# Interface variants of a minibinder against a glycoside hydrolase family 108 protein

The target was a glycoside hydrolase family 108 protein.

Target sequence: MALTKDQIFDALLGREGGYVDHPHDKGGPTNWGITEKVAHAHGYTGDMRNLTRAQALEIYESDYWSGPRFDQVAEYSAPVAAELLDTGVNMGPSVPGKWLQRWLTAFNDGGRLYPDISADGVIGPRTLSALRAYLDARGAEGELVLLRALNCSQGDRYLALAEQRVQNESFLYGWVRERVGLS

Starting binder sequence: MVDPSDEFLFALPILYADGTQGHIIRYRDRDGEIRDFYADPADEDEDANGFLVAAYWLRRLLRELQ

A model of the two together, with the target as the first chain:
Amino acid sequence: MALTKDQIFDALLGREGGYVDHPHDKGGPTNWGITEKVAHAHGYTGDMRNLTRAQALEIYESDYWSGPRFDQVAEYSAPVAAELLDTGVNMGPSVPGKWLQRWLTAFNDGGRLYPDISADGVIGPRTLSALRAYLDARGAEGELVLLRALNCSQGDRYLALAEQRVQNESFLYGWVRERVGLS
Amino acid sequence: MVDPSDEFLFALPILYADGTQGHIIRYRDRDGEIRDFYADPADEDEDANGFLVAAYWLRRLLRELQ
């Protein structure tokens, strides 16, 4: 069963997103995971203690869903868009955007299905056109292949992180166990 | 030091204006103490990598919904 945008954001925001004032770096006042700087960038200038869950959700949707155009990806494939969101909430949206672009180029059959596209991490009309053409050419099987490819990119990134610090190994094992459905 | 067996409270992304991403991770350790783990791309010193910790906890929560 494919995850939805709403399920991902509901899990992310959870029940415990109260006010925190982090002195570390430039984080400062934070509520629902939204820093004061980010809230200001979205036009919220009130006390951060008063930021509501609904206001925070609007900011998350803007920064992680509509802003990076994952909503437009969803018009062609809801599962692919959900995969991009899942990665993007963790690594920032340009990372899975770049991976999508690289895989679409790798899968264009030497340019025969659609032209190579640049991998700048910004999903625009050329990326969306390539995705449309990919799905038109490769169908439901192609959708599954693309999802698996994006998961391979995630796994490689997290493996590299685990190689840097032994403390990461148990989290990597857990992520792989939870990510790959054996049933 | 954060561990997969700790009681996870939240892991929330922070997307900075320059496009870099960090996390605020709050958990209850095995001694019952609430701990904050603030993962930043520039912070090389501490516990397990914040991106991997956040990915693990989010995946675990999503599995529990299914």

Nothing here was measured: all structures and outcomes are computed predictions.

## The helix and the first strand

The first design swapped L to R at position 61, in the binder's helix. Predicted affinity was higher than for the starting binder, and this design became the current lead. Arginine lay against target A11 as leucine had, so that contact alone did not explain the gain. Nearby, binder L58 reached target L12 and binder R59 reached target W175, while binder R63 lost its packing against target E178. Arginine may have suited the site because its long stem can cover a small residue while its charge stays in water.

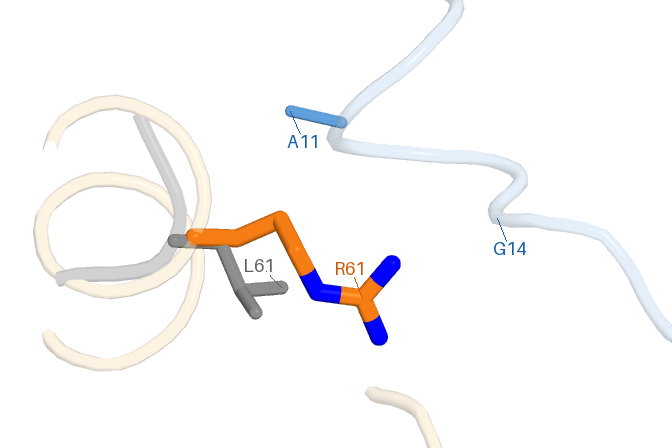
The swap of L to R at position 61, with the old side chain in gray, the new one in orange, and target A11 and G14 in blue. Only one of the repeated predictions is pictured each time, with dashes for its possible hydrogen bonds; the text counts only contacts that most of the models share.

The second design combined P to A at position 13 in the first strand, A to K at 48 and L to E at 58 in the helix, and Q to M at 66 at the chain's end. It had lower predicted affinity than the current lead and was set aside. The complex could not be modelled reliably, leaving the new contacts unknown. Binder P13 had rested against target L12, Y60 and Y64, and binder L58 against target A11 and L12. Shrinking the former or charging the latter could have been costly, but no single swap could be blamed.

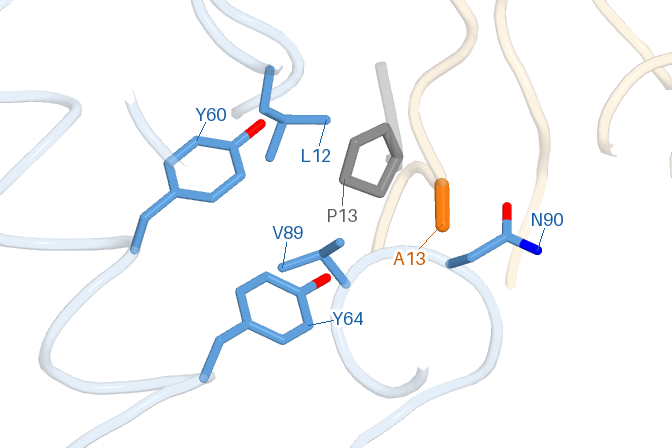
The swap of P to A at position 13, laid onto the earlier design's pose, with target L12, Y60, Y64, V89 and N90.

A lone swap of P to Y at position 13 gave lower predicted affinity. Tyrosine kept the contact with target L12 and made a hydrogen bond from its backbone to target Y60, but proline's packing against target Y60 and Y64 was gone. The binder also shifted, losing packing between its H23 and target N90, along with the recently gained contacts of its L58 and R59. The larger ring probably did not fit the space that proline occupied.

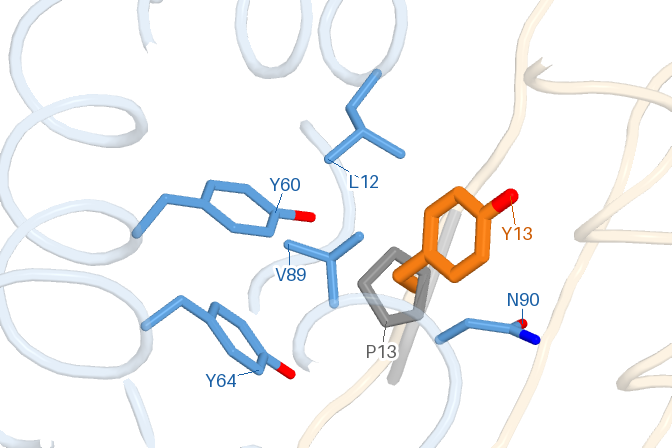
The swap of P to Y at position 13, beside target L12, Y60, Y64, V89 and N90.

## The helix near target Y158

The fourth design changed F to I at position 51 in the helix. Predicted affinity was much higher, and the swap joined R61 in the current lead. Phenylalanine had leaned on the polar target N90, with a backbone hydrogen bond to it, whereas isoleucine settled against target Y158 and L161. A compact, branched side chain apparently suited this hydrophobic patch better. Elsewhere, binder Y38 met target V20 and binder D45 formed a salt bridge with target R165, although binder H23 and L52 gave up some packing.

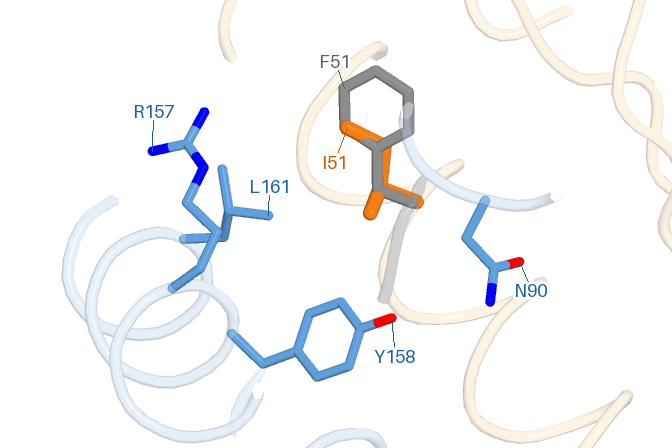
The swap of F to I at position 51, with target N90, R157, Y158 and L161.

One helical turn along, swapping A to V at position 55 made predicted affinity much lower. Alanine had touched target Y158, and valine added target N90 and W175. However, binder P4, F8 and Y16 lost their contacts with target S170, F171 and K26, respectively. The likely reading was that the site had little spare room, so extra bulk disturbed the fit further away. Valine is also less favorable in a helix than alanine, which was retained.

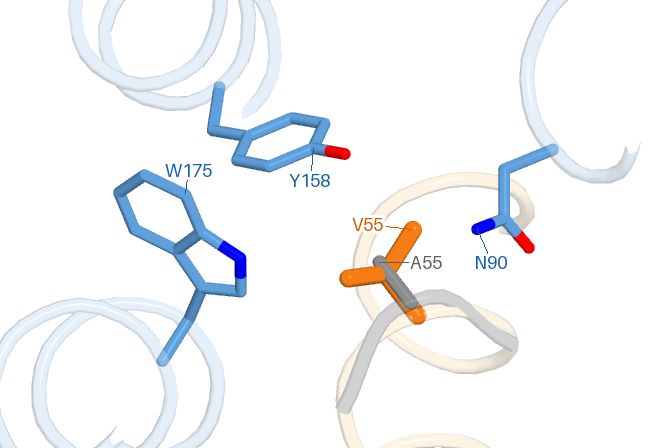
The swap of A to V at position 55, with target N90, Y158 and W175.

## The strands and the flanks of the helix

The sixth design carried F to I at position 8 and L to V at 15 in the first strand, with D to E at 45 and R to L at 60 in the helix. Its predicted affinity was higher, and all four swaps passed into the current lead. Binder V15 kept the backbone hydrogen bond to target T35, while its side chain met target V38 instead of D63 and Y64. Binder L60 lay against target E178, which arginine had only grazed. In contrast, binder I8 largely withdrew from target F171, and binder E45 lacked aspartate's salt bridge to target R165. Binder P13, I14 and A55 gained contacts with target V89, T35 and W175, respectively. The added packing may have outweighed the losses, but the credit belonged to the set as a whole.

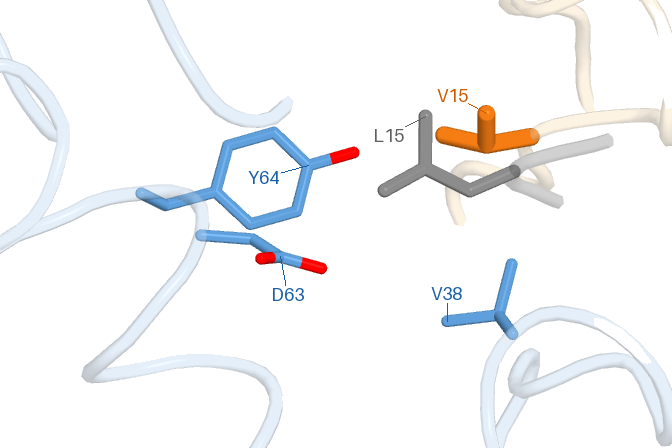
The swap of L to V at position 15, with target V38, D63 and Y64.

With I to L at position 14 in the first strand, predicted affinity was essentially unchanged, and the current lead stood. Both isomers rested against target T35, suggesting that either shape would serve. Binder P13 lost its contact with target V89 and binder V15 its backbone hydrogen bond to target T35, at no evident cost.

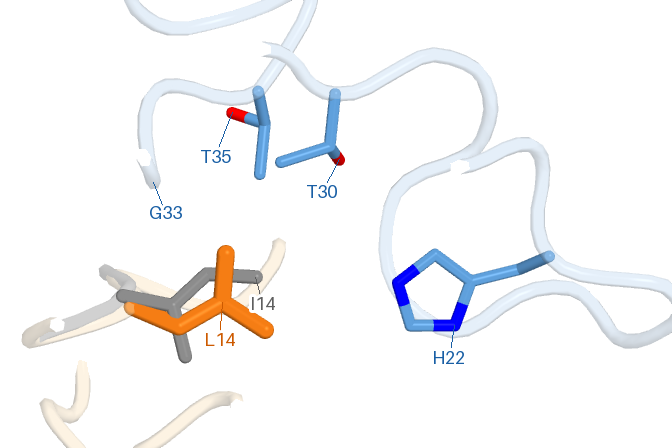
The swap of I to L at position 14, with target H22, T30, G33 and T35.

In the second strand, Q to L at position 21 left predicted affinity about the same and was not carried forward. Glutamine had formed hydrogen bonds to target Y64 and to the backbone of target V89 and N90. Leucine, whose side chain cannot make such bonds, only brushed that region. The contacts did not explain the tolerance, although hydrogen bonds at an interface often do little more than replace those made with water.

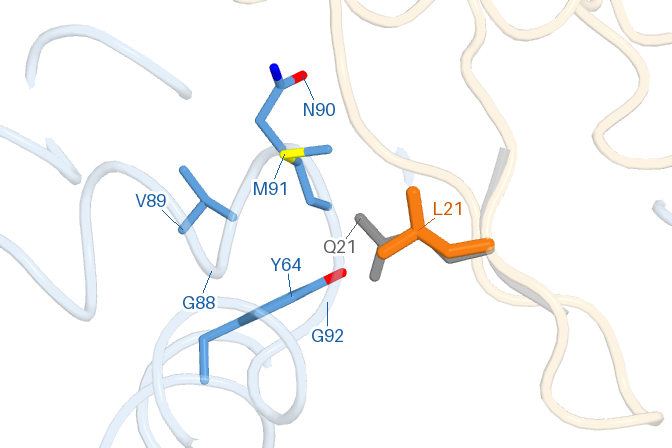
The swap of Q to L at position 21, with target Y64 and the stretch from G88 to G92.

The ninth design brought together P to F at position 13, Y to R at 38 in the third strand, and A to I at 48 and L to M at 65 in the helix. The result was a much lower predicted affinity. Binder F13 kept most of proline's partners but lost target L12, and binder R38 traded packing against target V20 and H22 for a salt bridge with target D25. Binder I48 and M65 extended to target Q164 and Q7, respectively, while binder A55 parted from target W175. The new contacts seemingly did not repay the lost packing, though the individual effects could not be separated.

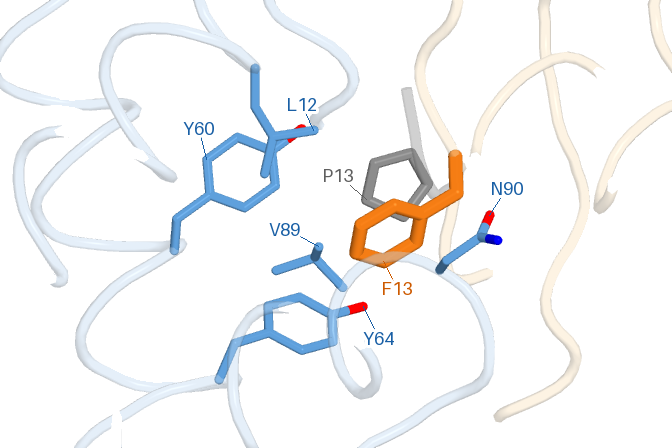
The swap of P to F at position 13, with target L12, Y60, Y64, V89 and N90.

## The hydrophobic face of the helix

When the helix received L to K at position 52, predicted affinity was much lower. Leucine had nestled among target Y158, L161, A162 and N168, of which lysine retained only L161 and N168. Binder A48, A55 and L65 also lost contacts along the helix. Placing a charge in this largely nonpolar site, with no acidic partner, was the probable cost.

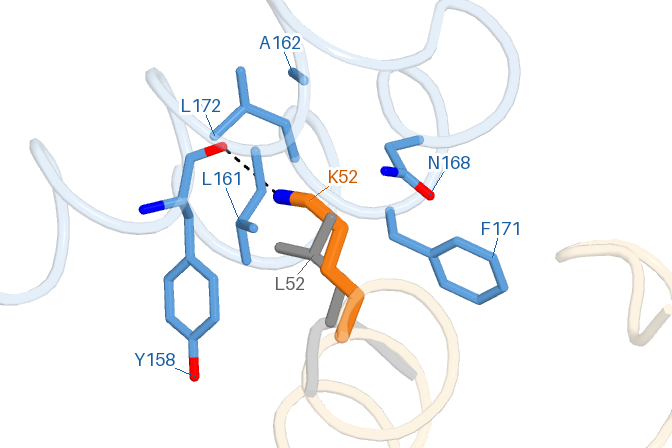
The swap of L to K at position 52, with target Y158, L161, A162, N168, F171 and L172.

The eleventh design joined L to I at position 12 in the first strand with three helix swaps: A to L at 48, Y to L at 56 and L to V at 58. Predicted affinity came out far lower than the current lead's. Binder I12 no longer reached target W32, and the shorter V58 lost target L12 and scarcely met target A11. Binder L48 added target Q164, and binder L56 kept tyrosine's contacts with target F171 and G174. The unchanged binder P13 came away from target Y60, Y64 and V89. Together, these changes suggested that shape and reach mattered even among hydrophobic side chains.

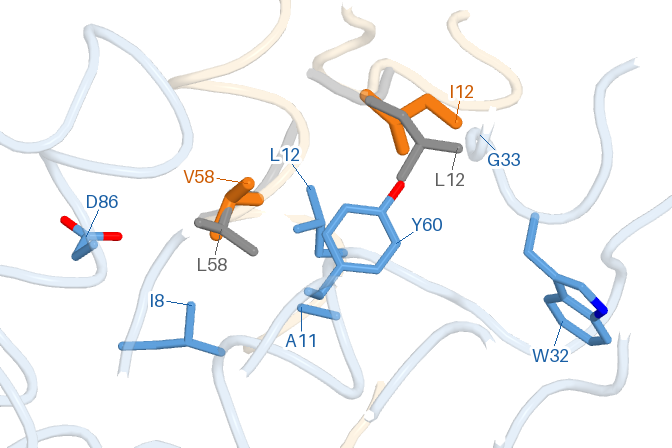
The swaps of L to I at position 12 and L to V at position 58, with target residues including A11, L12, W32 and G33.

Next came P to I at position 13 and D to A at 36 in the strands, with L to F at 52 and Y to F at 56 in the helix. This design had much lower predicted affinity. Binder F52 added target F171 and L172 to leucine's partners, F56 kept those of tyrosine, and A36 touched target H22 in place of V20. Binder I13 left target L12 and Y60 to lie along target V89, N90 and M91, forming backbone hydrogen bonds with target Y64 and V89. Binder Q21 lost its own bonds to that pair. The rearrangement may have been responsible, but crowding by F52 could not be excluded.

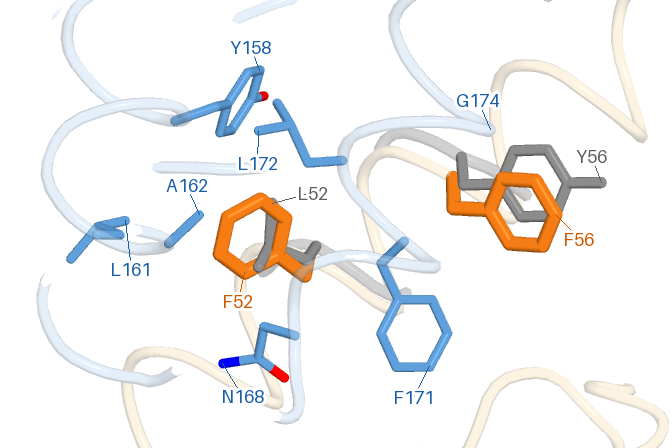
The swaps of L to F at position 52 and Y to F at position 56, with target residues including Y158, L161, F171 and G174.

On its own, L to W at position 58 led to lower predicted affinity. Tryptophan preserved leucine's contacts with target A11 and L12, reached target I8 and donated a hydrogen bond to target D86. In the first strand, however, binder F10 lost target G18, and binder L12 lost target W32 and G33. The bulky ring appeared to gain its local contacts at the strand's expense.

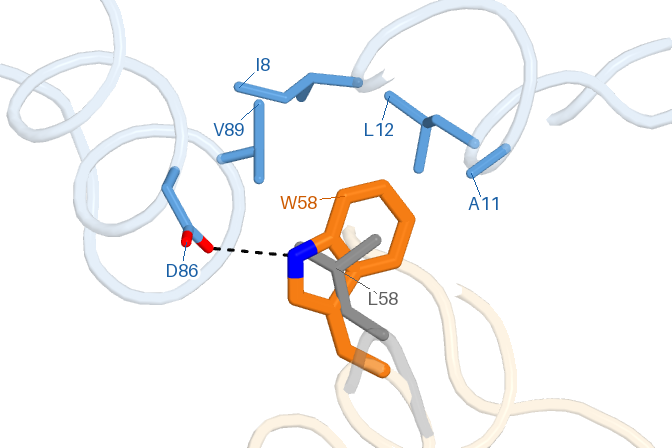
The swap of L to W at position 58, with target I8, A11, L12, D86 and V89.

## Polar and charged positions

The fourteenth design swapped H to Y at position 23 in the second strand, and predicted affinity was lower. Histidine had made hydrogen bonds to both the backbone and the side chain of target N90. Tyrosine stayed against that residue but kept only the bond to its backbone, and binder P13, V15 and A55 also lost contacts. Histidine's smaller ring, with its two nitrogens, probably matched the asparagine better.

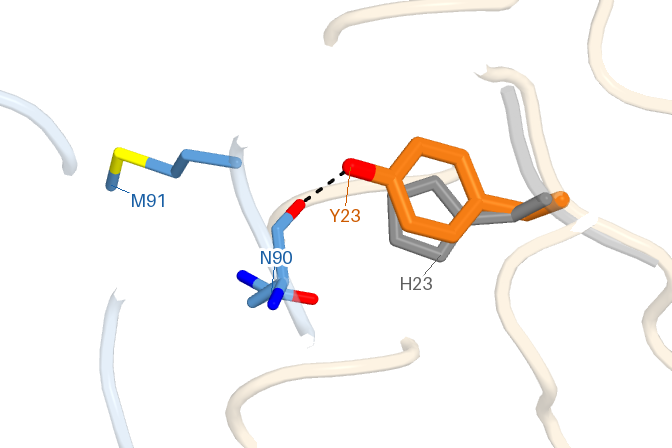
The swap of H to Y at position 23, with target N90 and M91.

Another design combined M to E at position 1, D to Y at 36 and Y to Q at 38 in the third strand, and R to W at 59 in the helix. Its predicted affinity was lower than the current lead's. Binder W59 replaced a salt bridge to target D86 with a hydrogen bond, while removing a positive charge from beside target R179. Binder E1 lost methionine's contact with target R165. Binder Y36 stayed on target V20, whereas Q38 left it and formed hydrogen bonds to target H22 and the backbone of target K26. The lost salt bridge was a plausible cause, but it was not tested alone.

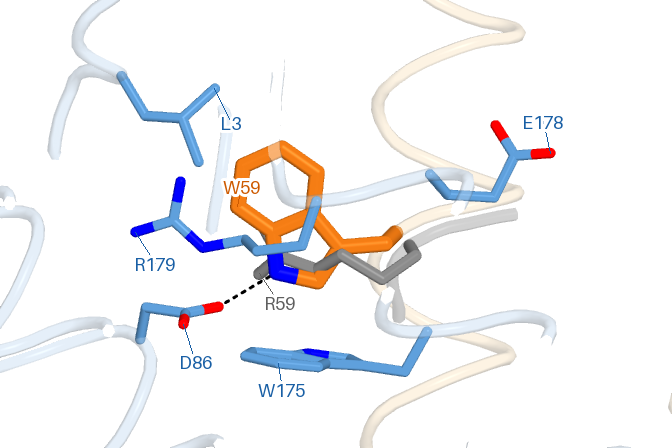
The swap of R to W at position 59, with target L3, D86, W175, E178 and R179.

Near the end of the helix, R to V at position 63 resulted in lower predicted affinity. Valine still touched target E178 but could not reproduce arginine's salt bridge, and binder F10, P13 and V15 lost contacts in the first strand. New contacts from binder I24 and Y38 to target H22 did not compensate. The acidic target residue seemed to favor a positively charged partner here.

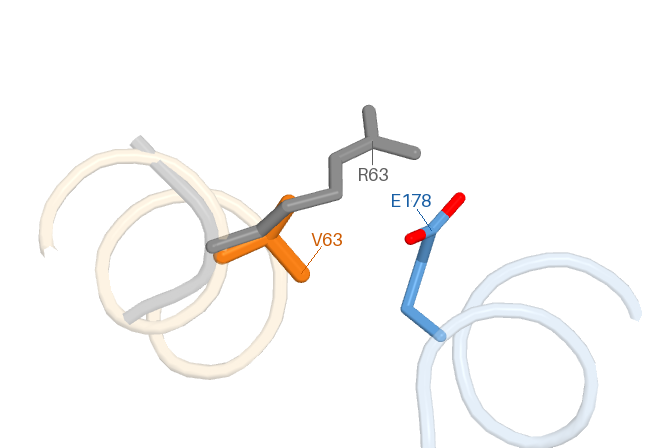
The swap of R to V at position 63, beside target E178.

At the start of the helix, E to Y at position 44 gave much lower predicted affinity, and the current lead was kept. Glutamate had made only glancing contact with target Q164, and the variant could not be placed on the target with any certainty, so the contacts offered no explanation. Acidic residues often stabilize the first turn of a helix, which made an effect on the binder's own fold one possibility.

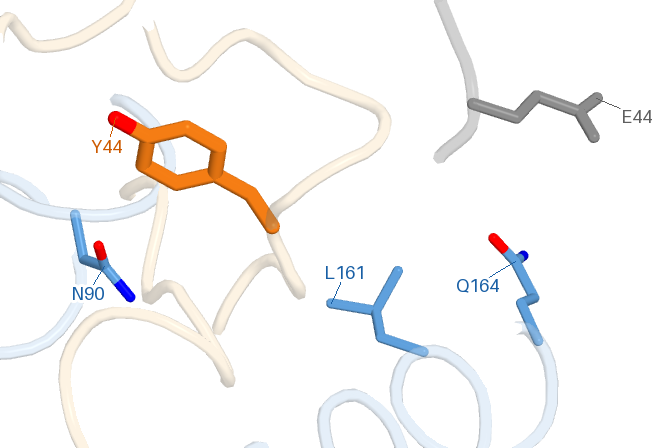
The swap of E to Y at position 44, laid onto the earlier design's pose, with target N90, L161 and Q164.

## The interface as a whole

The sixth design was the best overall, with a confidently modelled interface and much higher predicted affinity than the starting binder. It carried F to I at position 8, L to V at 15, D to E at 45, F to I at 51, R to L at 60 and L to R at 61.

Final binder sequence: MVDPSDEILFALPIVYADGTQGHIIRYRDRDGEIRDFYADPADEEEDANGILVAAYWLRLRLRELQ

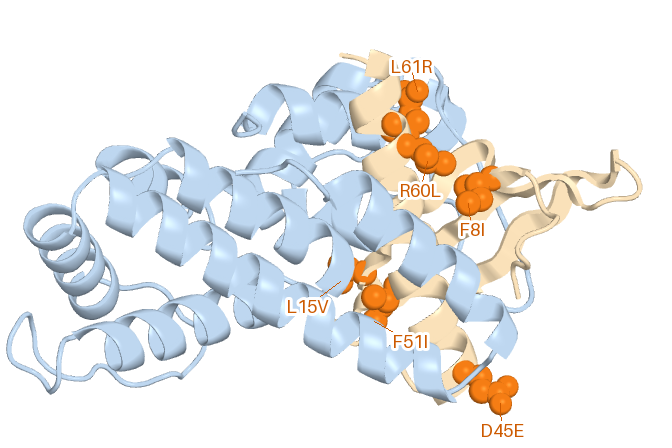
The whole final complex, with the target in pale blue, the binder in pale orange, and the side chains that differ from the start as orange spheres.

The predictions favored a binder helix with closely fitted nonpolar side chains facing target Y158, L161 and W175: isoleucine at 51, leucine at 52 and a small alanine at 55. Leucine at 58 and arginine at 61 suited the surface around target A11. In the strands, they favored proline at 13 against target L12, Y60 and Y64, and histidine at 23 for hydrogen bonding to target N90. Arginine at 63 was preferred opposite target E178, while support for binder L12 and R59 came only from combined swaps. Binder positions 14 and 21 tolerated leucine without benefit.

The predictions argued against added bulk at binder positions 13, 55 and 58, phenylalanine at 51, a positive charge at 52, tyrosine at 23 or 44, and loss of the charge at 63. Overall, they favored side chains that let the helix and strands sit on the target together over larger ones that gained contacts in one place and lost them in another.